The target was a type II toxin-antitoxin system VapC family toxin from an unclassified Daejeonella.

Target sequence: MASKIFLDANVILEYFLKREKQNESRAIFLQIQEGLVRGFTTSSVVQACGYFLIKSVGKETTREILLNMLRYITIIDCGHETVVLALNSIISDPEDAIQYHSALVNNIEFYITFDEDLIKYSASHLPIMTPDKFLNS

Starting nanobody, numbered sequentially along the chain: QVQLQESGGGLVEAGGSLRLSCLGSGLKDGGGNHGWFRQAPGKEREFVASIFIRFDKTNYADSVKGRFTISRDNAKNTVYLQMSSLKPEDTAVYYCAGGVYPSGAVWGQGTQVTVSS

All structures and effects on binding described here were computed, and none has been tested by experiment.

The first step was G31S in CDR1, for which we'd expect binding on par with the starting design's. The glycine had only grazed target N136, and the serine found no lasting partner, so little seemed to be at stake either way. The starting design remained the template, the best design so far on which each step was built.

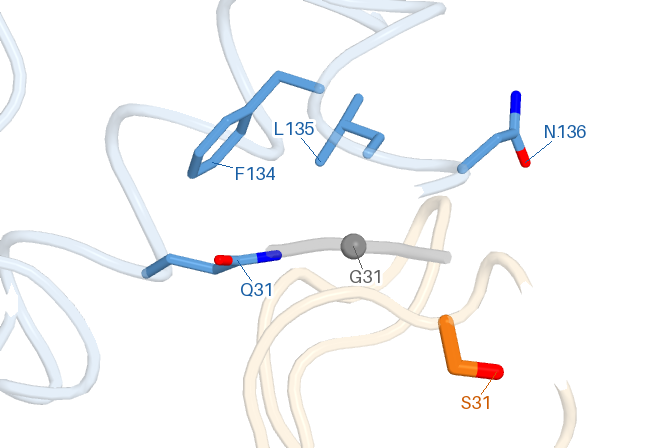
G31S near target Q31, F134, L135 and N136, with the old side chain in gray, the new one in orange and target residues in blue. In every panel, a dashed line is a polar contact in that particular model; the text goes by what most predictions agree on, which may be fewer bonds.

Modeling suggested that G30I with N33E, both in CDR1, cost a great deal of affinity. Binder G30 had brushed target N136, and binder N33 had hydrogen-bonded to the backbone of target L36. The variant could not be placed reliably, so there were no new contacts to read. A carboxylate beside a leucine could be costly to bury, but the added bulk at 30 might equally have been responsible.

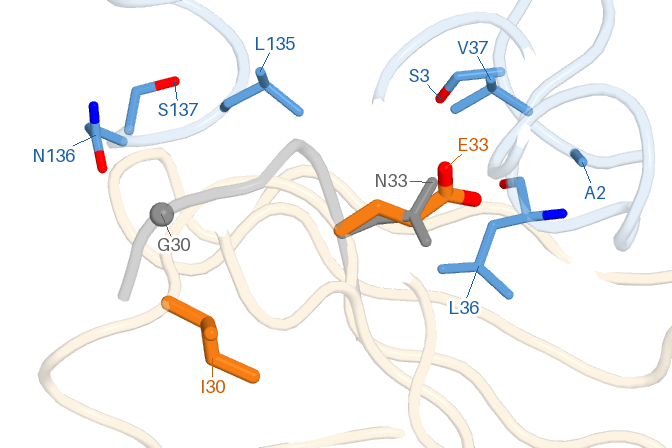
N33E and G30I laid onto the template's pose, near target L36, V37, N136 and S137.

Next came G30A in CDR1 with Y101R and G104A in CDR3, probably far looser than the template. Binder Y101 had rested against target E24 and L135, and the backbone of binder G104 had hydrogen-bonded to target Q31. Again no trustworthy complex emerged. Arginine might have looked a good match for E24, but this variant gave up an aromatic ring and two flexible glycines at once, and their effects could not be separated.

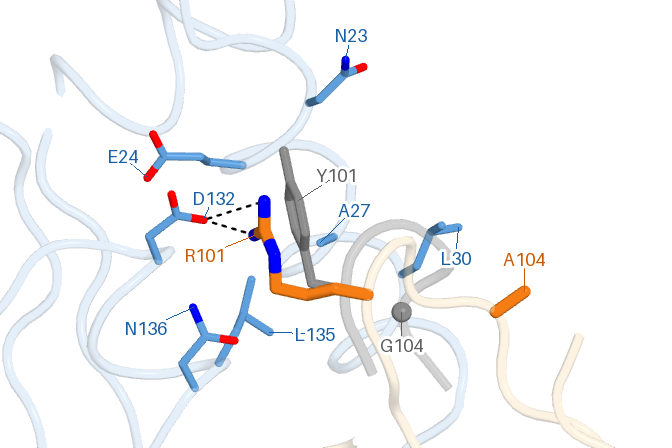
Y101R and G104A near target N23, E24, A27, L30 and L135.

For N33V alone, the predicted verdict was a greatly improved binder. The asparagine's hydrogen bond to the backbone of target L36 gave way to valine packing against that leucine, and binder N59 also settled against target S3. A hydrogen bond at an interface must first pay for the water it displaces, so burying a small nonpolar side chain against L36 was plausibly the better bargain. This variant became the template.

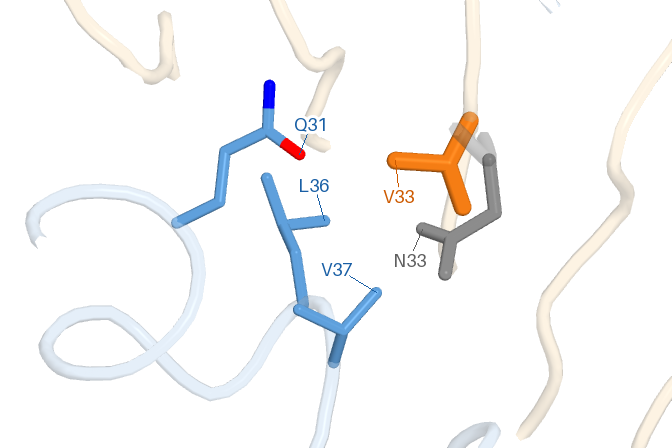
N33V beside target Q31, L36 and V37.

With R54Q in CDR2 and G98D in CDR3, we'd expect much weaker binding than the template's. Binder R54 had lain against target S137, with a hydrogen bond between their backbones, while binder G98 had just reached target L36. The model gave no dependable placement. Glutamine could in principle keep a backbone bond, which cast some suspicion on the aspartate introduced near L36, though neither edit was tried alone.

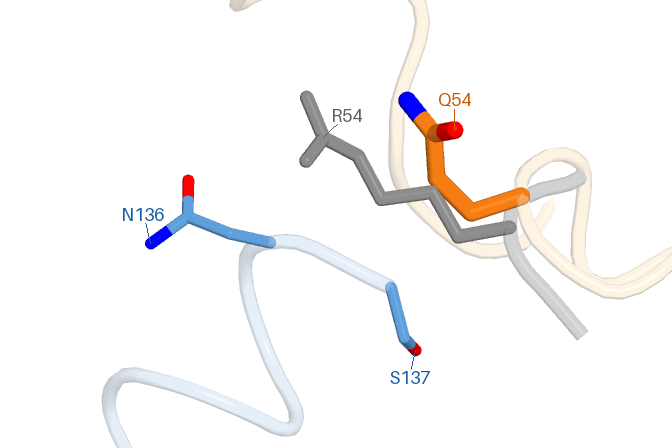
R54Q laid onto the template's pose, near target N136 and S137.

Upon Y101F, the binder was modeled as losing affinity. The tyrosine had packed against target N23, E24 and L135, and the phenylalanine kept all three and added A27. The contacts therefore did not explain the loss. The hydroxyl may have suited the polar surroundings of N23 and E24, although no hydrogen bond from it was seen. The template kept its tyrosine.

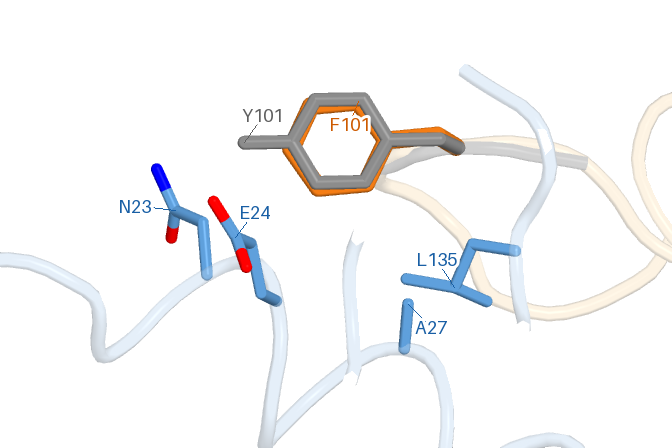
Y101F against target N23, E24, A27 and L135.

F52L in CDR2 with A105G in CDR3 was likely to bind far more loosely. Binder F52 had spanned target S3, F110 and F134, whereas leucine reached only the two phenylalanines. Binder A105 had packed on target E34, and glycine merely skimmed E34 and L30. Binder F55 picked up target F134, but the packing of binder N59 on S3 and the bond from binder G104 to Q31 both disappeared. Trimming two side chains seemed to have loosened the fit in both loops.

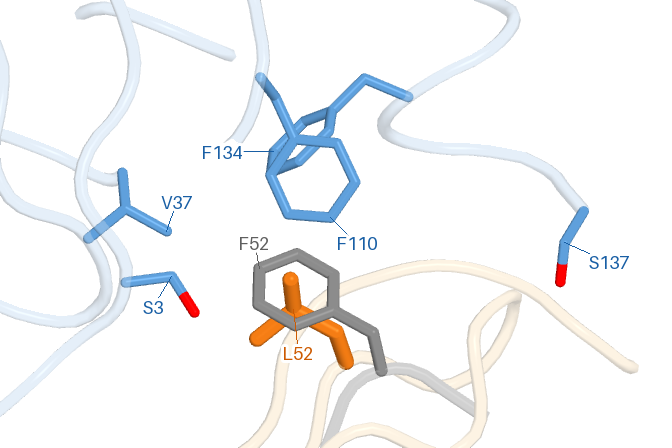
F52L among target S3, V37, F110, F134 and S137.

The variant carrying G32N, F55T and Y101D was judged a severely impaired binder in the modeling. Binder G32 had only brushed target L135 and S137, and asparagine did more, hydrogen-bonding to Q31 and the F134 backbone and packing on L135. However, T55 hardly reached target S137, where phenylalanine had covered F110, M129 and S137, and D101 held none of the tyrosine's contacts. Binder K57 traded its packing on target E109 and F110 for a hydrogen bond to S3, and binder N59 stopped packing on S3. The new polar bonds apparently could not make up for two lost rings.

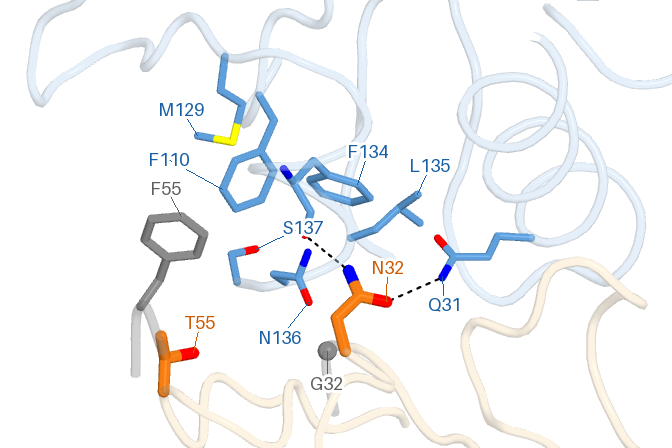
G32N and F55T near target Q31, F110, M129, F134, L135 and S137.

For R54G with F55Y, both in CDR2, we'd expect binding far below the template's. These residues had together held target S137, with F55 also lying on F110 and M129, and the variant had no convincing bound arrangement. Glycine may have left the loop too mobile, or the tyrosine hydroxyl may have been unwelcome on that greasy patch.

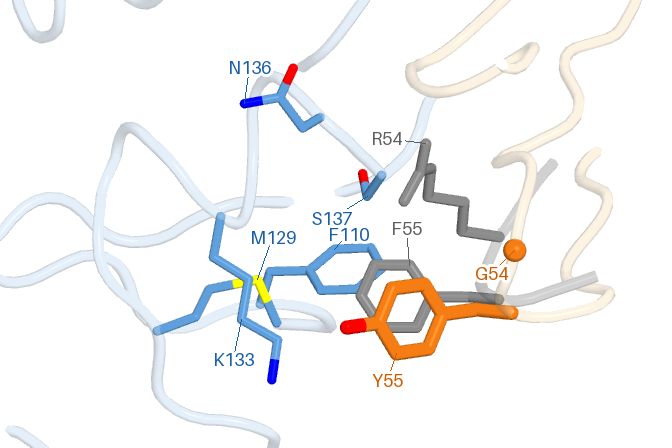
F55Y and R54G laid onto the template's pose, near target F110, M129, N136 and S137.

Modeling of K57S, Y101K and G104S together pointed to a large loss of affinity. Binder K57 had formed a salt bridge with target E109 and packed on E109 and F110, which serine would be too short to reproduce. The other edits removed the ring lying on target N23, E24 and L135 and altered the glycine bonded to Q31. With no reliable complex to inspect, any of the three could have been at fault.

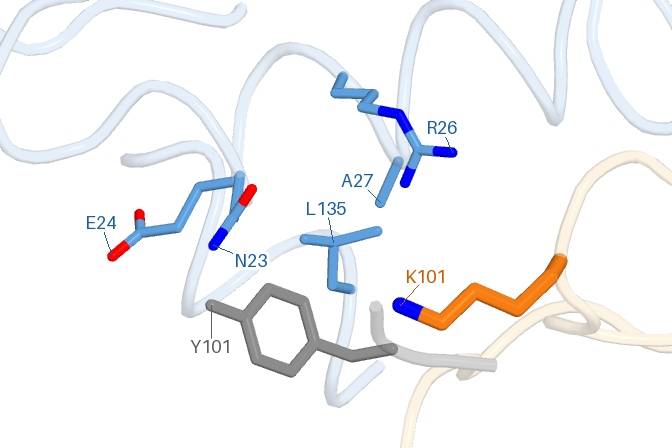
Y101K laid onto the template's pose, near target N23, E24, R26, A27 and L135.

R54K with N59H, both in CDR2, was probably tighter than the template. Lysine preserved the arginine's backbone bond and packing with target S137. Binder N59 had engaged only target S3, by packing and a hydrogen bond, whereas histidine packed on A2, S3 and E109 and hydrogen-bonded to E109. Binder K57 meanwhile stopped packing on E109 and F110. A flat ring that can also donate a hydrogen bond suits such a mixed site, making histidine the likelier contributor, though it was not isolated. Both edits entered the template.

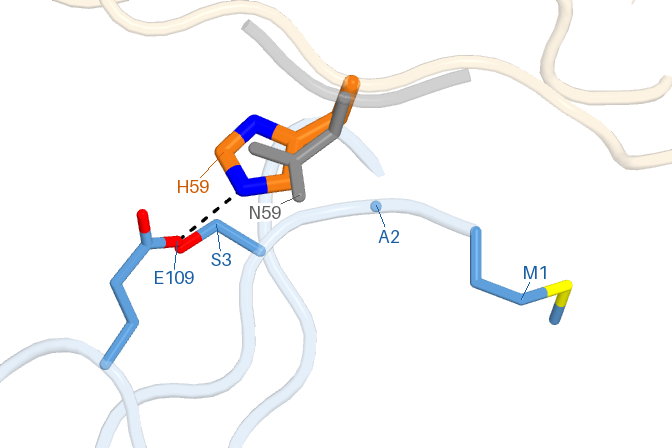
N59H beside target M1, A2, S3 and E109.

The combination of H34F, I53W and Y101F, one in each CDR, came out as a predicted improvement. Binder residue 34 barely met target L36 before or after. W53 only grazed target S137, where I53 had made a backbone hydrogen bond, and F101 kept the tyrosine's contacts with target N23, E24 and L135. The only added contact was binder K57 returning to target F110, so the interface offered little explanation. Since Y101F alone had scored against the earlier template as a loss, the new rings at 34 and 53 may have helped by shaping the loops. All three edits were carried forward.

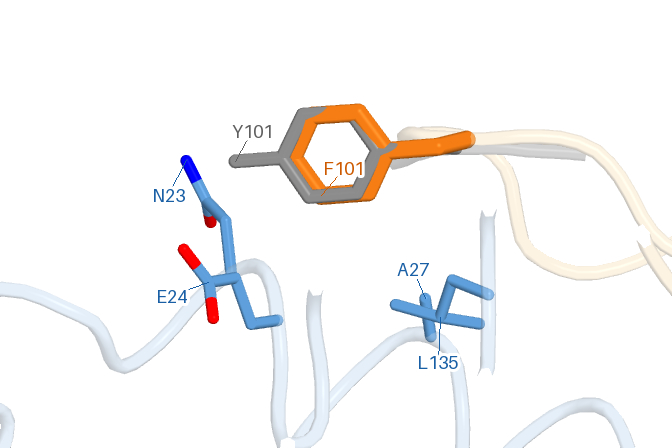
Y101F, in the variant also carrying H34F and I53W, against target N23, E24, A27 and L135.

With G32P and G104S, we'd expect binding to fall well short of the new template's. Binder G32 had sat lightly along target F134, L135, N136 and S137, and the G104 backbone had bonded to target Q31. The variant could not be positioned with confidence. Glycine allows backbone angles that other residues, proline especially, cannot easily adopt, so either loop may have been distorted.

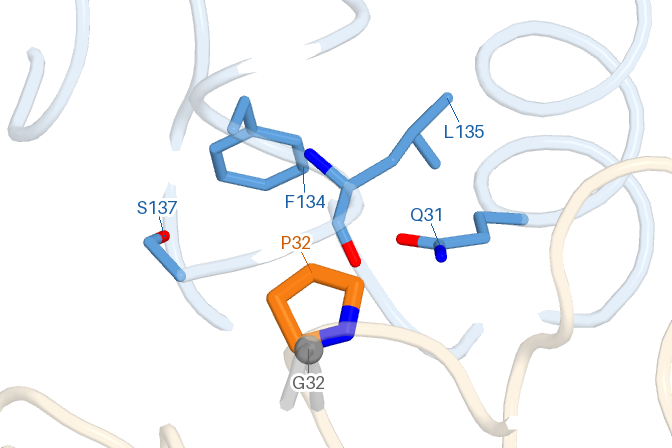
G32P near target Q31, F134, L135 and S137.

Upon G32V, V33A and V100T, the modeled affinity dropped sharply. V32 packed on target S137, but A33 lost the valine's hold on target L36. T100 in CDR3 stayed peripheral, brushing target A27 as well as Q31. Although binder F52 gained target V37, binder K54 lost its backbone bond to S137, F55 its packing on S137 and F101 its contact with N23. The added bulk at 32 may have displaced its neighbors just as the support at 33 was removed.

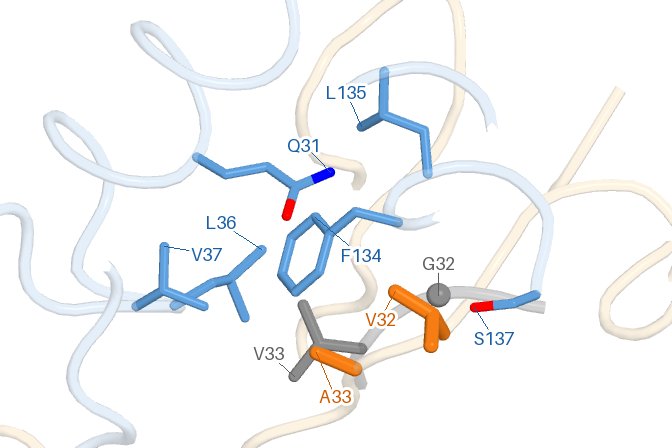
G32V and V33A near target Q31, L36, V37, F134, L135 and S137.

G32D by itself was probably far looser than the template. The glycine's light contact with target F134 through S137 gave way to no credible complex, and here a single edit was responsible. Together with the asparagine, proline and valine variants, this suggested that the position had little room for a side chain or needed glycine's backbone freedom. Aspartate's charge may have added to the cost.

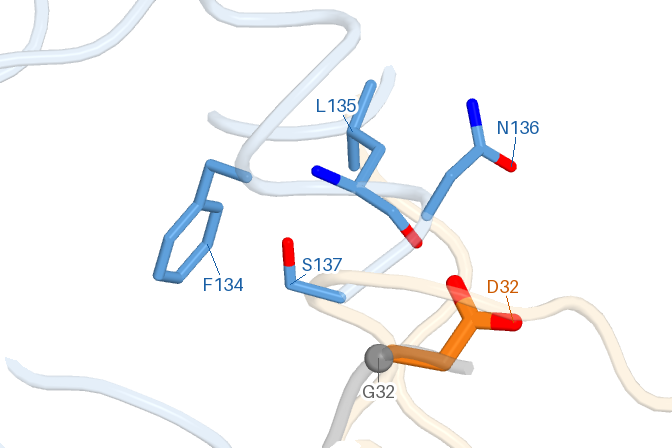
G32D laid onto the template's pose, near target F134, L135, N136 and S137.

For G32D paired with F55Y, the prediction was a badly impaired binder. The edits affected the glycine beside target F134 through S137 and the ring on target F110, M129 and S137, and the placement was again unreliable. Because G32D had been enough to do this alone, the step said little about tyrosine at 55.

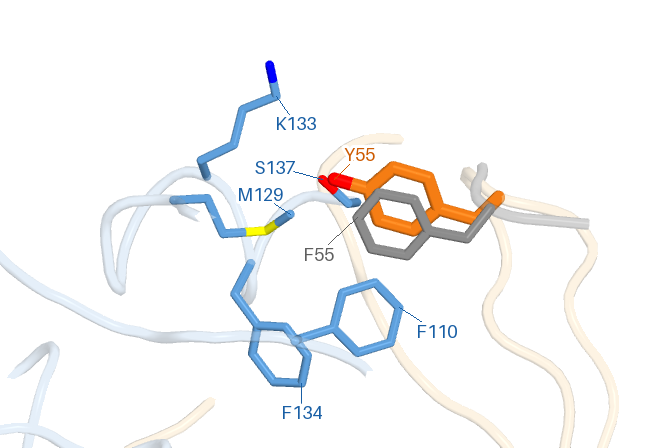
F55Y laid onto the template's pose, near target F110, M129, K133, F134 and S137.

The best design overall carried N33V, H34F, I53W, R54K, N59H and Y101F. It was predicted to bind far better than the starting nanobody, with a confidently modeled interface.

Final sequence: QVQLQESGGGLVEAGGSLRLSCLGSGLKDGGGVFGWFRQAPGKEREFVASIFWKFDKTHYADSVKGRFTISRDNAKNTVYLQMSSLKPEDTAVYYCAGGVFPSGAVWGQGTQVTVSS

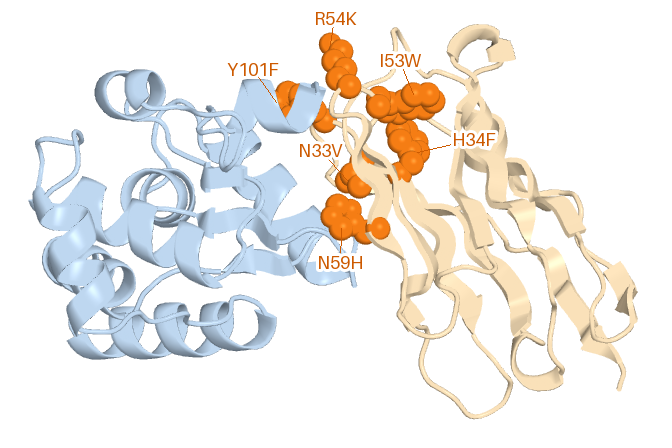
The whole final complex, with the target in pale blue, the binder in pale orange and the side chains that differ from the start as orange spheres.

Taken together, the predictions favored covering the target's nonpolar patches with nonpolar side chains. The clearest case was valine at binder position 33 against target L36, which framework F37 also covered. The best design kept phenylalanines at 52 and 55 over target F110, F134 and M129, and a ring at 101 against target N23, E24 and L135. Tyrosine was preferred at 101 in the only direct comparison, although phenylalanine was compatible with the best design. Aromatics at 34 and 53 were favored only as part of a group.

Around these patches, the models favored polar residues with definite partners: histidine at binder 59 for target E109, lysine at 54 along target N136 and S137, and the G104 backbone for target Q31. Binder K57 ended up packed on target F110. The framework mattered in the modeled interface too, with R45 and W107 joining CDR3's A105 around target E34, and F47 and Y60 holding the target's N-terminus.

The predictions argued most directly against replacing binder G32, particularly with aspartate. They also disfavored variants with charged residues at 33, 98 or 101, smaller side chains at 33, 52, 55, 57 or 105, or replacements for G30 or G104, though all of those came in combinations and remain cautions about groups of edits.